Interviewer: The target is IorB, subunit B of bacterial indolepyruvate oxidoreductase: MKSYNIYITGVGGQGIGLLSQALLRGIDNAGINAIAVDTHGLAQRGGIVVSSIRCGEKIHSPLIMNHCADLVLGMELHEALRGLGIALRKGGTLVYMDVSWQPLPVRLGQATEITVKDIQTACKDSGVTAIKVDTRSITDSRMQNMALLGTVAKHGLIPGVSKKDYNMALKDLLTEEMLKNNRKIFDGYCA

The starting minibinder is: MAEYKEVEAGKYRGKIYKPSKKLHGIYELVFVELDENGKEVVLYIIRWKAPEIGLDILEVYFPELLEIVREFVDAVEEEKAQ

Backbone model:
């Protein structure tokens, strides 16, 4: 296939590293070339974390030009809006979790809190498809990333990558202890 | 050979790691910076599957590392072939 560009954004502590590794490994399991870069900087302090994946034929760099992402995964509401505004192309898809971690500017009173309504309005205005991921049933916030992965798999959002490819990735990336619960969440959102 | 090789690119310090069993032949180049307490924190992680993928980001942003990373990857791949 031609190139397919995935921009993943959230805040530190949301498991973006595991999500990025699972996507990359799933793409690799499908036999598709891919390059990824993760920007972690201040992740341990709850700062912004970004992962960019480019996959397809003749991919030579993980860097995604502004407004060239086919898929944006927003793990947190403020980051979902930022990713939509910076990275997502017209006609692309935004998948986002209804999760607010109140980024530092909001906590300091320097910016207002973003709502689901704000995301929906921005997506309509931008001509993009929006998919909200409801994570209310997930009691362990560290496993909410699997809801995103399951939603990506359910809708076939990364061409050529199947549920089986993601399941193989999870088996290799997770300990036996973690696999049971994470896999259950993935499967539930993939159904 | 060693699990990783230390590399430097201008002010950036990093490590290139051999592929782990969990990532099935995927290489990682990890750059760190120091926080206000002098602790290393991860700044960037670049992941790619050998032999040739990933080198274009080095050519654009870290050209001084291209030969070093290529040599490391070649040595790792040669060791696996034995």
């Amino acid at each position: 296939m031609k190139s397919y560009n995935i921009y993943i954004t959230g805040v530190g502590g949301q498991g973006i590293g595991l999500l990025s590794q699972a996507l990359l490994r799933g793409i690799d399991n499908a036999g598709i070339n891919a390059i990824a870069v993760d920007t972690h900087g201040l992740a341990q302090r709850g700062g912004i974390v970004v992962s960019s994946i480019r996959c397809g034929e003749k991919i030579h760099s993980p860097l995604i030009m502004n407004h060239c992402a086919d898929l944006v995964l927003g793990m947190e509401l403020h980051e979902a809006l930022r990713g939509l505004g910076i990275a997502l192309r017209k006609g692309g898809t935004l998948v986002y979790m209804d999760v607010s971690w109140q980024p530092l500017p909001v906590r300091l009173g320097q910016a207002t809190e973003i709502t689901v309504k704000d995301i929906q309005t921005a997506c309509k205005d931008s001509g993009v498809t929006a998919i909200k991921v409801d994570t209310r049933s997930i009691t362990d916030s560290r496993m909410q990333n699997m809801a995103l992965l399951g939603t990506v798999a359910k809708h076939g959002l990364i061409p050529g990558v199947s549920k089986k490819d993601y399941n193989m990735a999870l088996k290799d990336l997770l300990t036996e202890e973690m696999l049971k619960n994470n896999r259950k969440i993935f499967d539930g959102y993939c159904a | 050979m060693a699990e990783y090789k230390e590399v430097e690119a201008g002010k950036y310090r990093g490590k290139i790691y051999k592929p782990s069993k969990k990532l099935h032949g995927i290489y990682e180049l990890v750059f760190v910076e120091l926080d206000e307490n002098g602790k290393e924190v991860v700044l960037y992680i670049i992941r790619w599957k050998a032999p040739e993928i990933g080198l274009d980001i080095l050519e654009v942003y870290f050209p001084e590392l291209l030969e070093i990373v290529r040599e490391f990857v070649d040595a790792v791949e040669e060791e696996k072939a034995q």

Designer: All structures and binding changes here are computed predictions, not measurements.

Interviewer: After Val41→Tyr, Leu43→Thr and Ile53→Glu, does the binder bind more or less avidly?

Designer: Less avidly, the prediction suggests, so the start stays. Originally, binder Val41 grazes target Gly41 and Gln44, Leu43 pairs backbones with target His40, and Ile53 rests against target Asn33 and Ile35. The mutant cannot be placed reliably, so contacts cannot explain the loss.

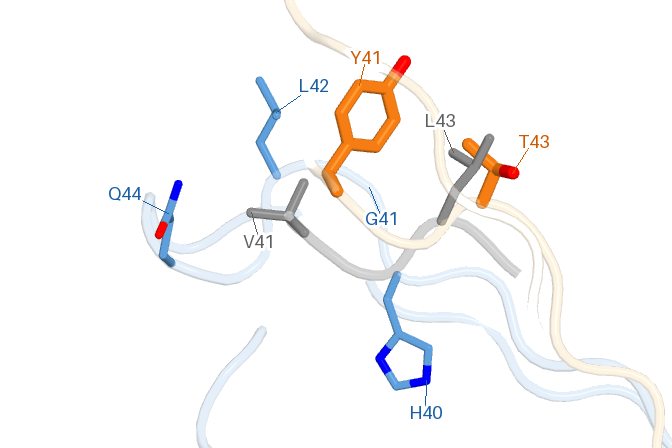
Leu43→Thr and Val41→Tyr, with old side chains gray, new ones orange, and target His40, Gly41, Leu42 and Gln44 blue. In every panel, a dashed line is a polar contact in that particular model; the text counts only contacts that most of the models share.

Interviewer: Were the binder to carry Ile26→Met, Ile53→Phe and Ile57→Tyr, how would it fare?

Designer: Likely far better, and this becomes the best design so far. Loop residue Met26 keeps target Leu24 and adds Asp28. On the binder's helix, Phe53 extends from target Asn33 and Ile35 to Ala34 and Ile59, while Tyr57 trades target Pro62 for Ile35 and Val37. The rings may cover this nonpolar strand better, though no change is isolated.

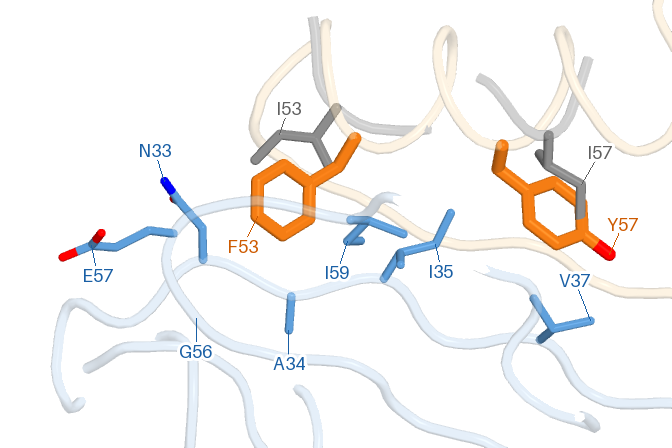
Ile53→Phe and Ile57→Tyr with target Asn33, Ala34, Ile35, Val37 and Ile59.

Interviewer: What's the verdict on Ala50→Glu?

Designer: Favourable: predicted binding improves, and the change is kept. Either loop residue only brushes target Asn33. Binder Leu43 gains contact with target Leu42 elsewhere, but nothing local explains the improvement.

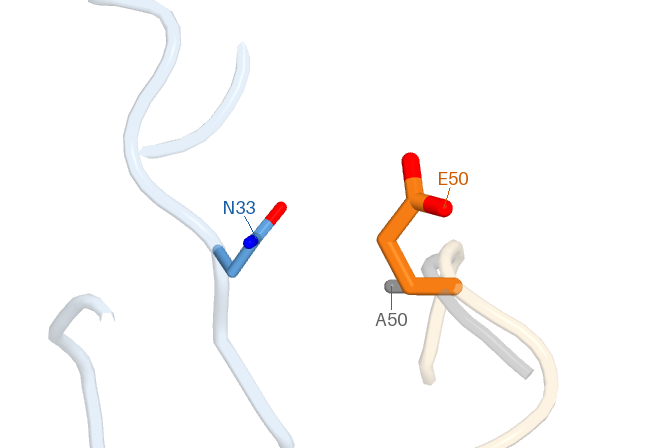
Ala50→Glu with target Asn33.

Interviewer: After Leu23→Ser, Glu40→Ala and Arg47→Tyr, is binding more or less avid?

Designer: More avid, as modelled, and all three carry forward. On the binder's fourth strand, Tyr47 gives up arginine's salt bridge to target Asp38 but packs against Ala36 as well as Gln21 and Leu24. In the loops, Ser23 skims target Arg25 as leucine does, and Ala40 newly grazes target Leu42. Binder Val41 gains a backbone hydrogen bond to that leucine, so longer strand pairing may contribute.

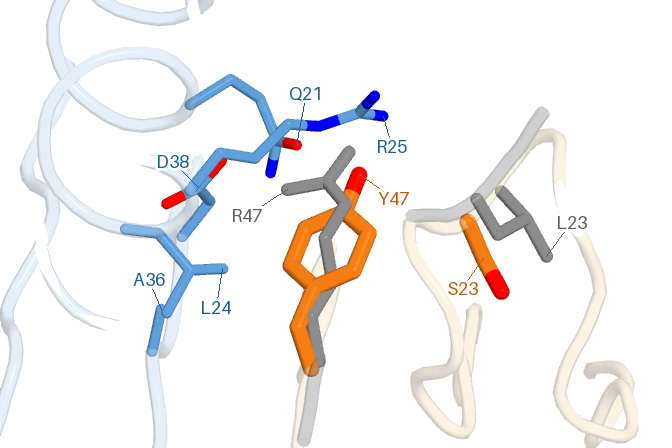
Arg47→Tyr and Leu23→Ser with target Gln21, Leu24, Arg25, Ala36 and Asp38.

Interviewer: How would Tyr47→Trp, Ala50's replacement changed again as Glu50→Asp, and Glu52→Asp fare against that design?

Designer: Likely on par, so they are not kept. Trp47 adds contact with target Asp38, Asp50 still brushes target Asn33, and helix residue Asp52 loses the salt bridge to target Lys58. That bridge may be dispensable, or the effects may cancel.

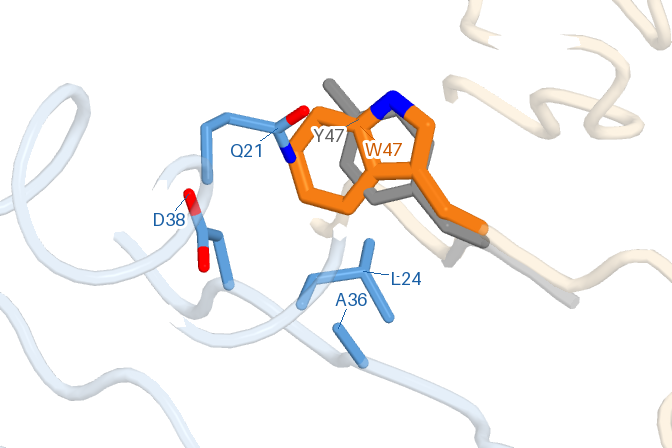
Tyr47→Trp with target Gln21, Leu24, Ala36 and Asp38.

Interviewer: What's the verdict on His24→Arg, Met26→Ile and Trp48→Asn?

Designer: Unfavourable, with much weaker predicted binding. In the binder's loop, Arg24 replaces histidine's hydrogen bond to target Asp28 with salt bridges to Asp28 and Asp172, but sits near the target's positive Arg25. Ile26 loses target Asp28 and hardly reaches Leu24, while Asn48 gives up most contact with target Ile35. Repulsion and lost packing could both matter.

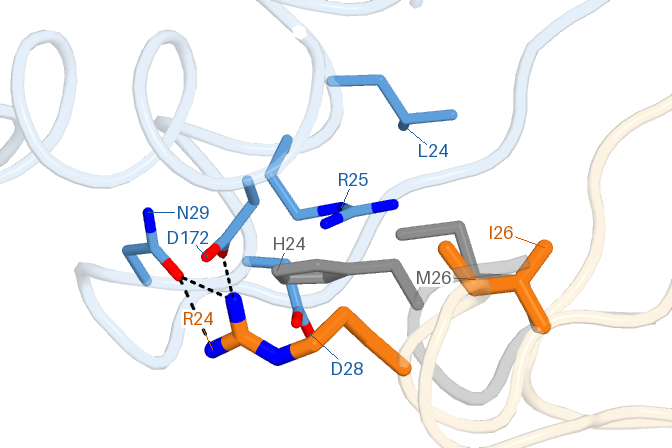
His24→Arg and Met26→Ile with target Leu24, Arg25, Asp28, Asn29 and Asp172.

Interviewer: After Ile46→Val, Trp48→Gln and Lys49→Arg, does it bind more or less avidly?

Designer: Less avidly, by prediction. Strand residue Val46 keeps target Val37 but loses Ile35, and binder Tyr57 leaves both. Gln48 still meets target Ile35, and Arg49 preserves the salt bridge to target Asp28. Thinner nonpolar cover is a plausible cause.

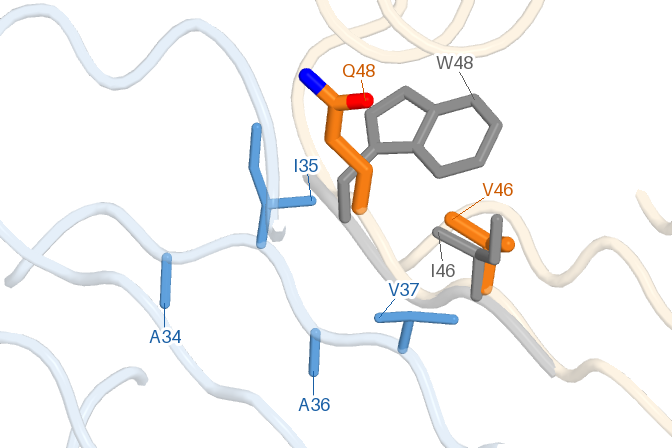
Ile46→Val and Trp48→Gln with target Ala34, Ile35, Ala36 and Val37.

Interviewer: Were it to carry Lys22→Trp, Tyr47→Asn and Glu52→Gln, how would it fare?

Designer: Likely level with the best design so far, which stays. Trp22 retains the loop's backbone hydrogen bond to target Arg25. Asn47 packs less than tyrosine, but keeps target Leu24 and the backbone bond to Ala36, and hydrogen-bonds to Gln21, perhaps compensating. Gln52 lets go of target Lys58.

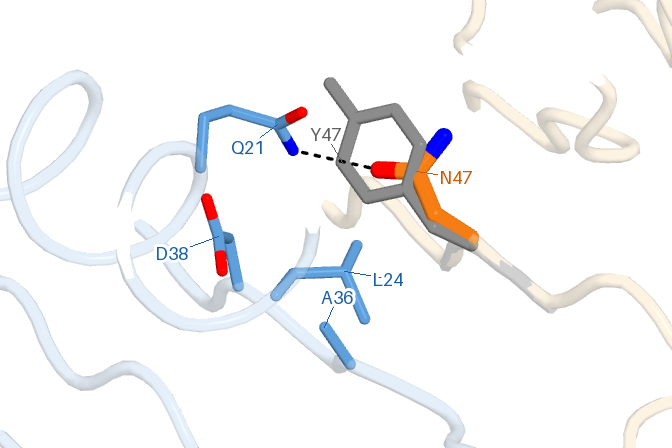
Tyr47→Asn with target Gln21, Leu24, Ala36 and Asp38.

Interviewer: What's the verdict on Met26→Ser, Ala40→Leu and Ile46→Val?

Designer: Unfavourable, with weaker computed binding. Ser26 loses methionine's packing against target Leu24 and Asp28, and binder His24 loses its hydrogen bond to target Asn29. Leu40 still only grazes target Leu42, and Val46 here keeps target Ile35 and Val37. That points tentatively to serine being too small to support the loop.

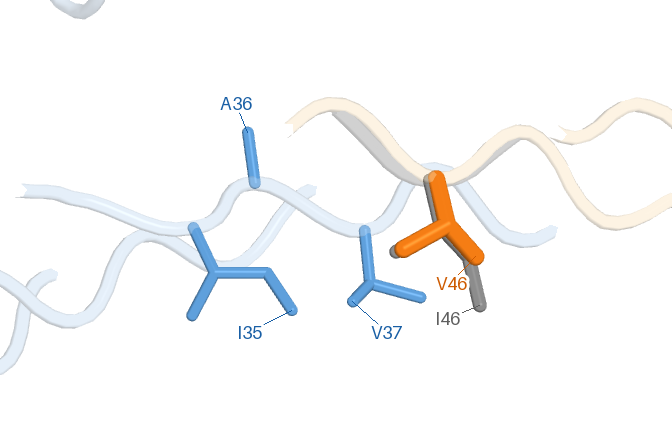
Ile46→Val with target Ile35, Ala36 and Val37.

Interviewer: After Ile45→His, Tyr47→Ile and Lys49→Tyr, is binding more or less avid?

Designer: Far less avid, in the prediction. His45 and Ile47 preserve their strand contacts. Tyr49 exchanges the salt bridge to target Asp28 for packing against Leu24, Arg25 and Asp28, plus a hydrogen bond to Arg25. Binder Lys22 and His24 lose their hydrogen bonds to target Arg25 and Asp28, so the bulky ring may disturb their loop.

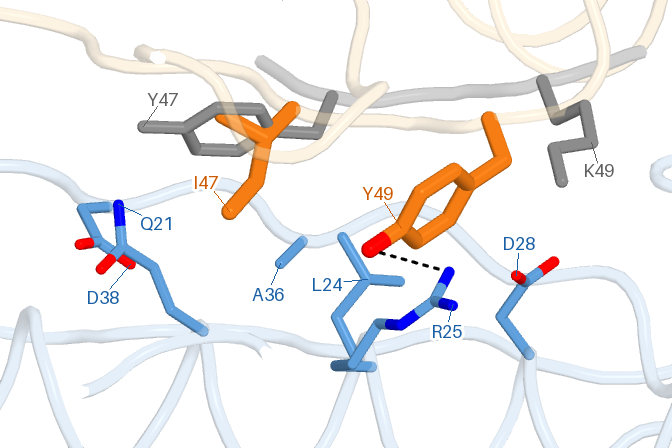
Tyr47→Ile and Lys49→Tyr with target Gln21, Leu24, Arg25, Asp28 and Ala36.

Interviewer: How would a mutant with Ala40→Lys, Glu52→Gln and Phe53→Gln fare?

Designer: Likely about the same, so it is not adopted. Lys40 still skims target Leu42, and Gln52 loses target Lys58. Gln53 replaces the ring's broad packing with hydrogen bonds to target Asn33 and the Ile59 backbone. Binder Tyr57 moves to target Ser61 and Pro62, and binder Asp56 hydrogen-bonds to target His60. The helix seems to have an alternative grip.

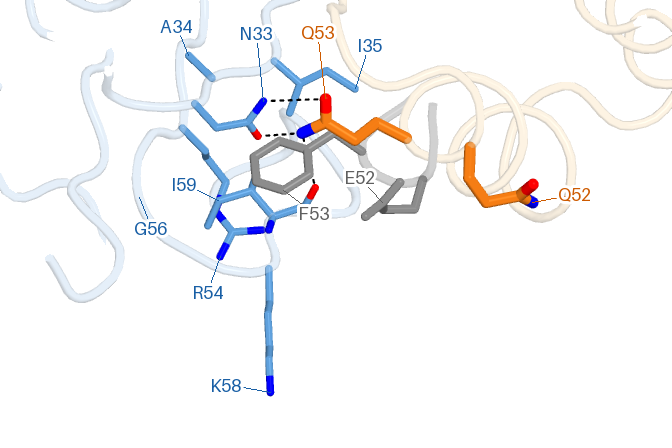
Phe53→Gln and Glu52→Gln with target Asn33, Ala34, Ile35, Lys58 and Ile59.

Interviewer: What's the verdict on His24→Lys, Ile46→Met and Glu52→Gly?

Designer: Strongly unfavourable: predicted binding is much weaker. Lys24 stays against target Arg25 without histidine's hydrogen bonds to Asp28 and Asn29. Met46 loses target Ile35, Gly52 loses target Lys58, and the whole binder shifts. Glycine may also loosen the helix, so any of the three could contribute.

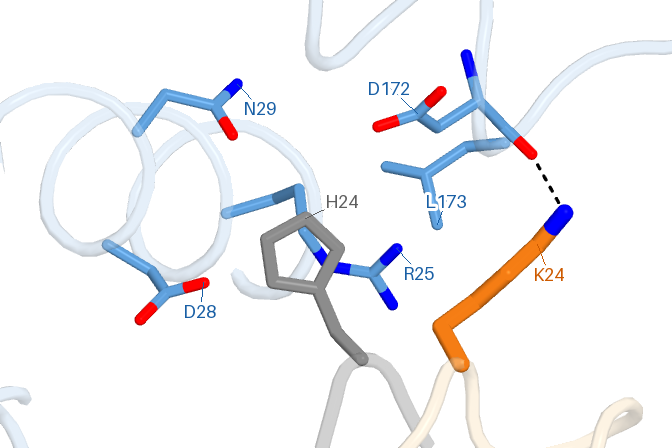
His24→Lys with target Arg25, Asp28 and Asn29.

Interviewer: After His24→Tyr, Leu43→Thr and Asp56→Tyr, does it bind more or less avidly?

Designer: Less avidly, as computed. Tyr24 leaves target Asp28 and Asn29 for Asp172 and Leu173. Thr43 keeps its backbone bond but stops packing against target His40 and Leu42. Tyr56 adds target Ile59 and a hydrogen bond to the His60 backbone, apparently too little to offset those losses.

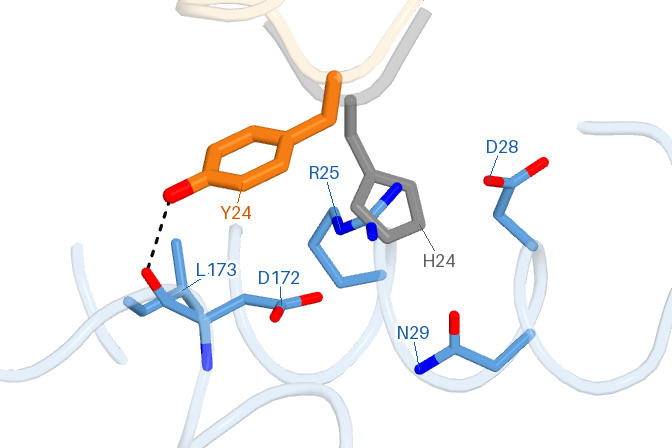
His24→Tyr with target Arg25, Asp28, Asn29, Asp172 and Leu173.

Interviewer: Were the binder to carry only Ile46→Thr, how would it fare?

Designer: Likely worse than the best design so far. Isoleucine spans target Ile35 and Val37, whereas threonine reaches only Ile35. This lone change suggests that a smaller, more polar side chain suits the nonpolar patch poorly.

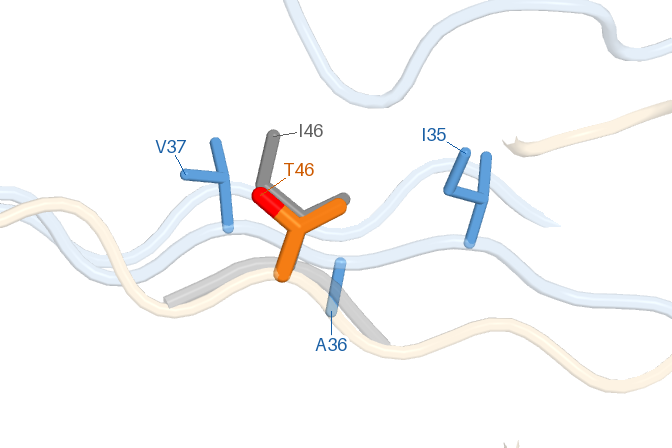
Ile46→Thr with target Ile35, Ala36 and Val37.

Interviewer: What's the verdict on Met26→Ile, Tyr47→Arg and Phe53→Glu?

Designer: Unfavourable, with far weaker binding expected. Ile26 only brushes target Leu24 and Asp28. Arg47 regains the salt bridge to target Asp38 but loses packing against Ala36. Glu53 trades the ring's contacts for target Ile59 alone, and the binder shifts. A charge beside that nonpolar surface may be costly.

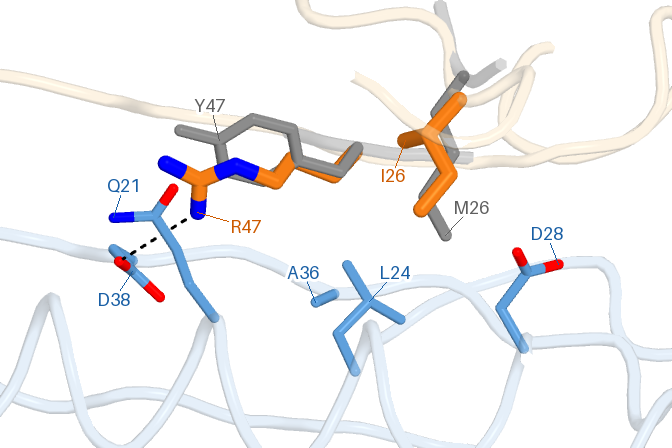
Tyr47→Arg and Met26→Ile with target Gln21, Leu24, Asp28, Ala36 and Asp38.

Interviewer: After Leu43→Tyr, Ile45→Met and Glu52→Asp, is binding more or less avid?

Designer: Apparently neither; predicted binding looks unchanged, and the mutant is set aside. Tyr43 matches leucine's contacts with target His40 and Leu42, and Met45 adds packing against target Asp38 and His40. Asp52 loses the bridge to target Lys58, and binder Tyr47 stops packing against target Ala36. Gains and losses may balance.

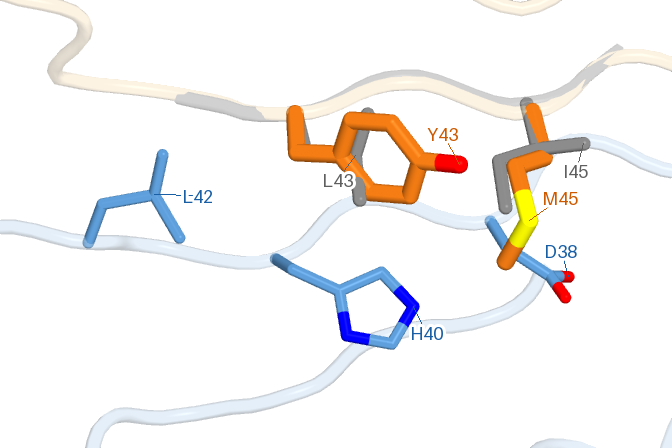
Leu43→Tyr and Ile45→Met with target Asp38, His40 and Leu42.

Interviewer: Which design is best overall?

Designer: The one combining Leu23→Ser, Ile26→Met, Glu40→Ala, Arg47→Tyr, Ala50→Glu, Ile53→Phe and Ile57→Tyr. It is predicted to bind far better than the start, with a confidently modelled interface.

Its sequence is: MAEYKEVEAGKYRGKIYKPSKKSHGMYELVFVELDENGKAVVLYIIYWKEPEFGLDYLEVYFPELLEIVREFVDAVEEEKAQ

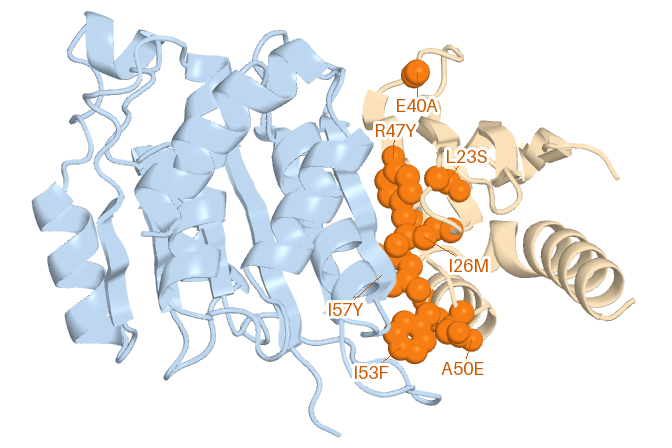
The final complex, with the target pale blue, the binder pale orange, and side chains that differ from the start as orange spheres.

Interviewer: What does this target want from a binder?

Designer: The predictions favour a strand whose positions 41, 43, 45 and 47 pair backbones with target Leu42, His40, Asp38 and Ala36. They also favour nonpolar cover over the target's Ile35 and Val37 patch, from binder Ile46, Trp48, Phe53 and Tyr57. Against the target helix around Asp28, they prefer binder His24 for hydrogen bonds, Met26 for packing and a positive residue at 49. Binder Glu50 helps for unclear reasons.

There appears to be room in the binder for tyrosine at 43, tryptophan or asparagine at 47, aspartate or glutamine at 52, and glutamine at 53. The predictions argue most directly against threonine at 46. Less certainly, because the changes come in groups, they disfavour replacing binder His24, shortening Met26, putting small polar residues at 43 or 48, and using tyrosine at 49 or glutamate at 53.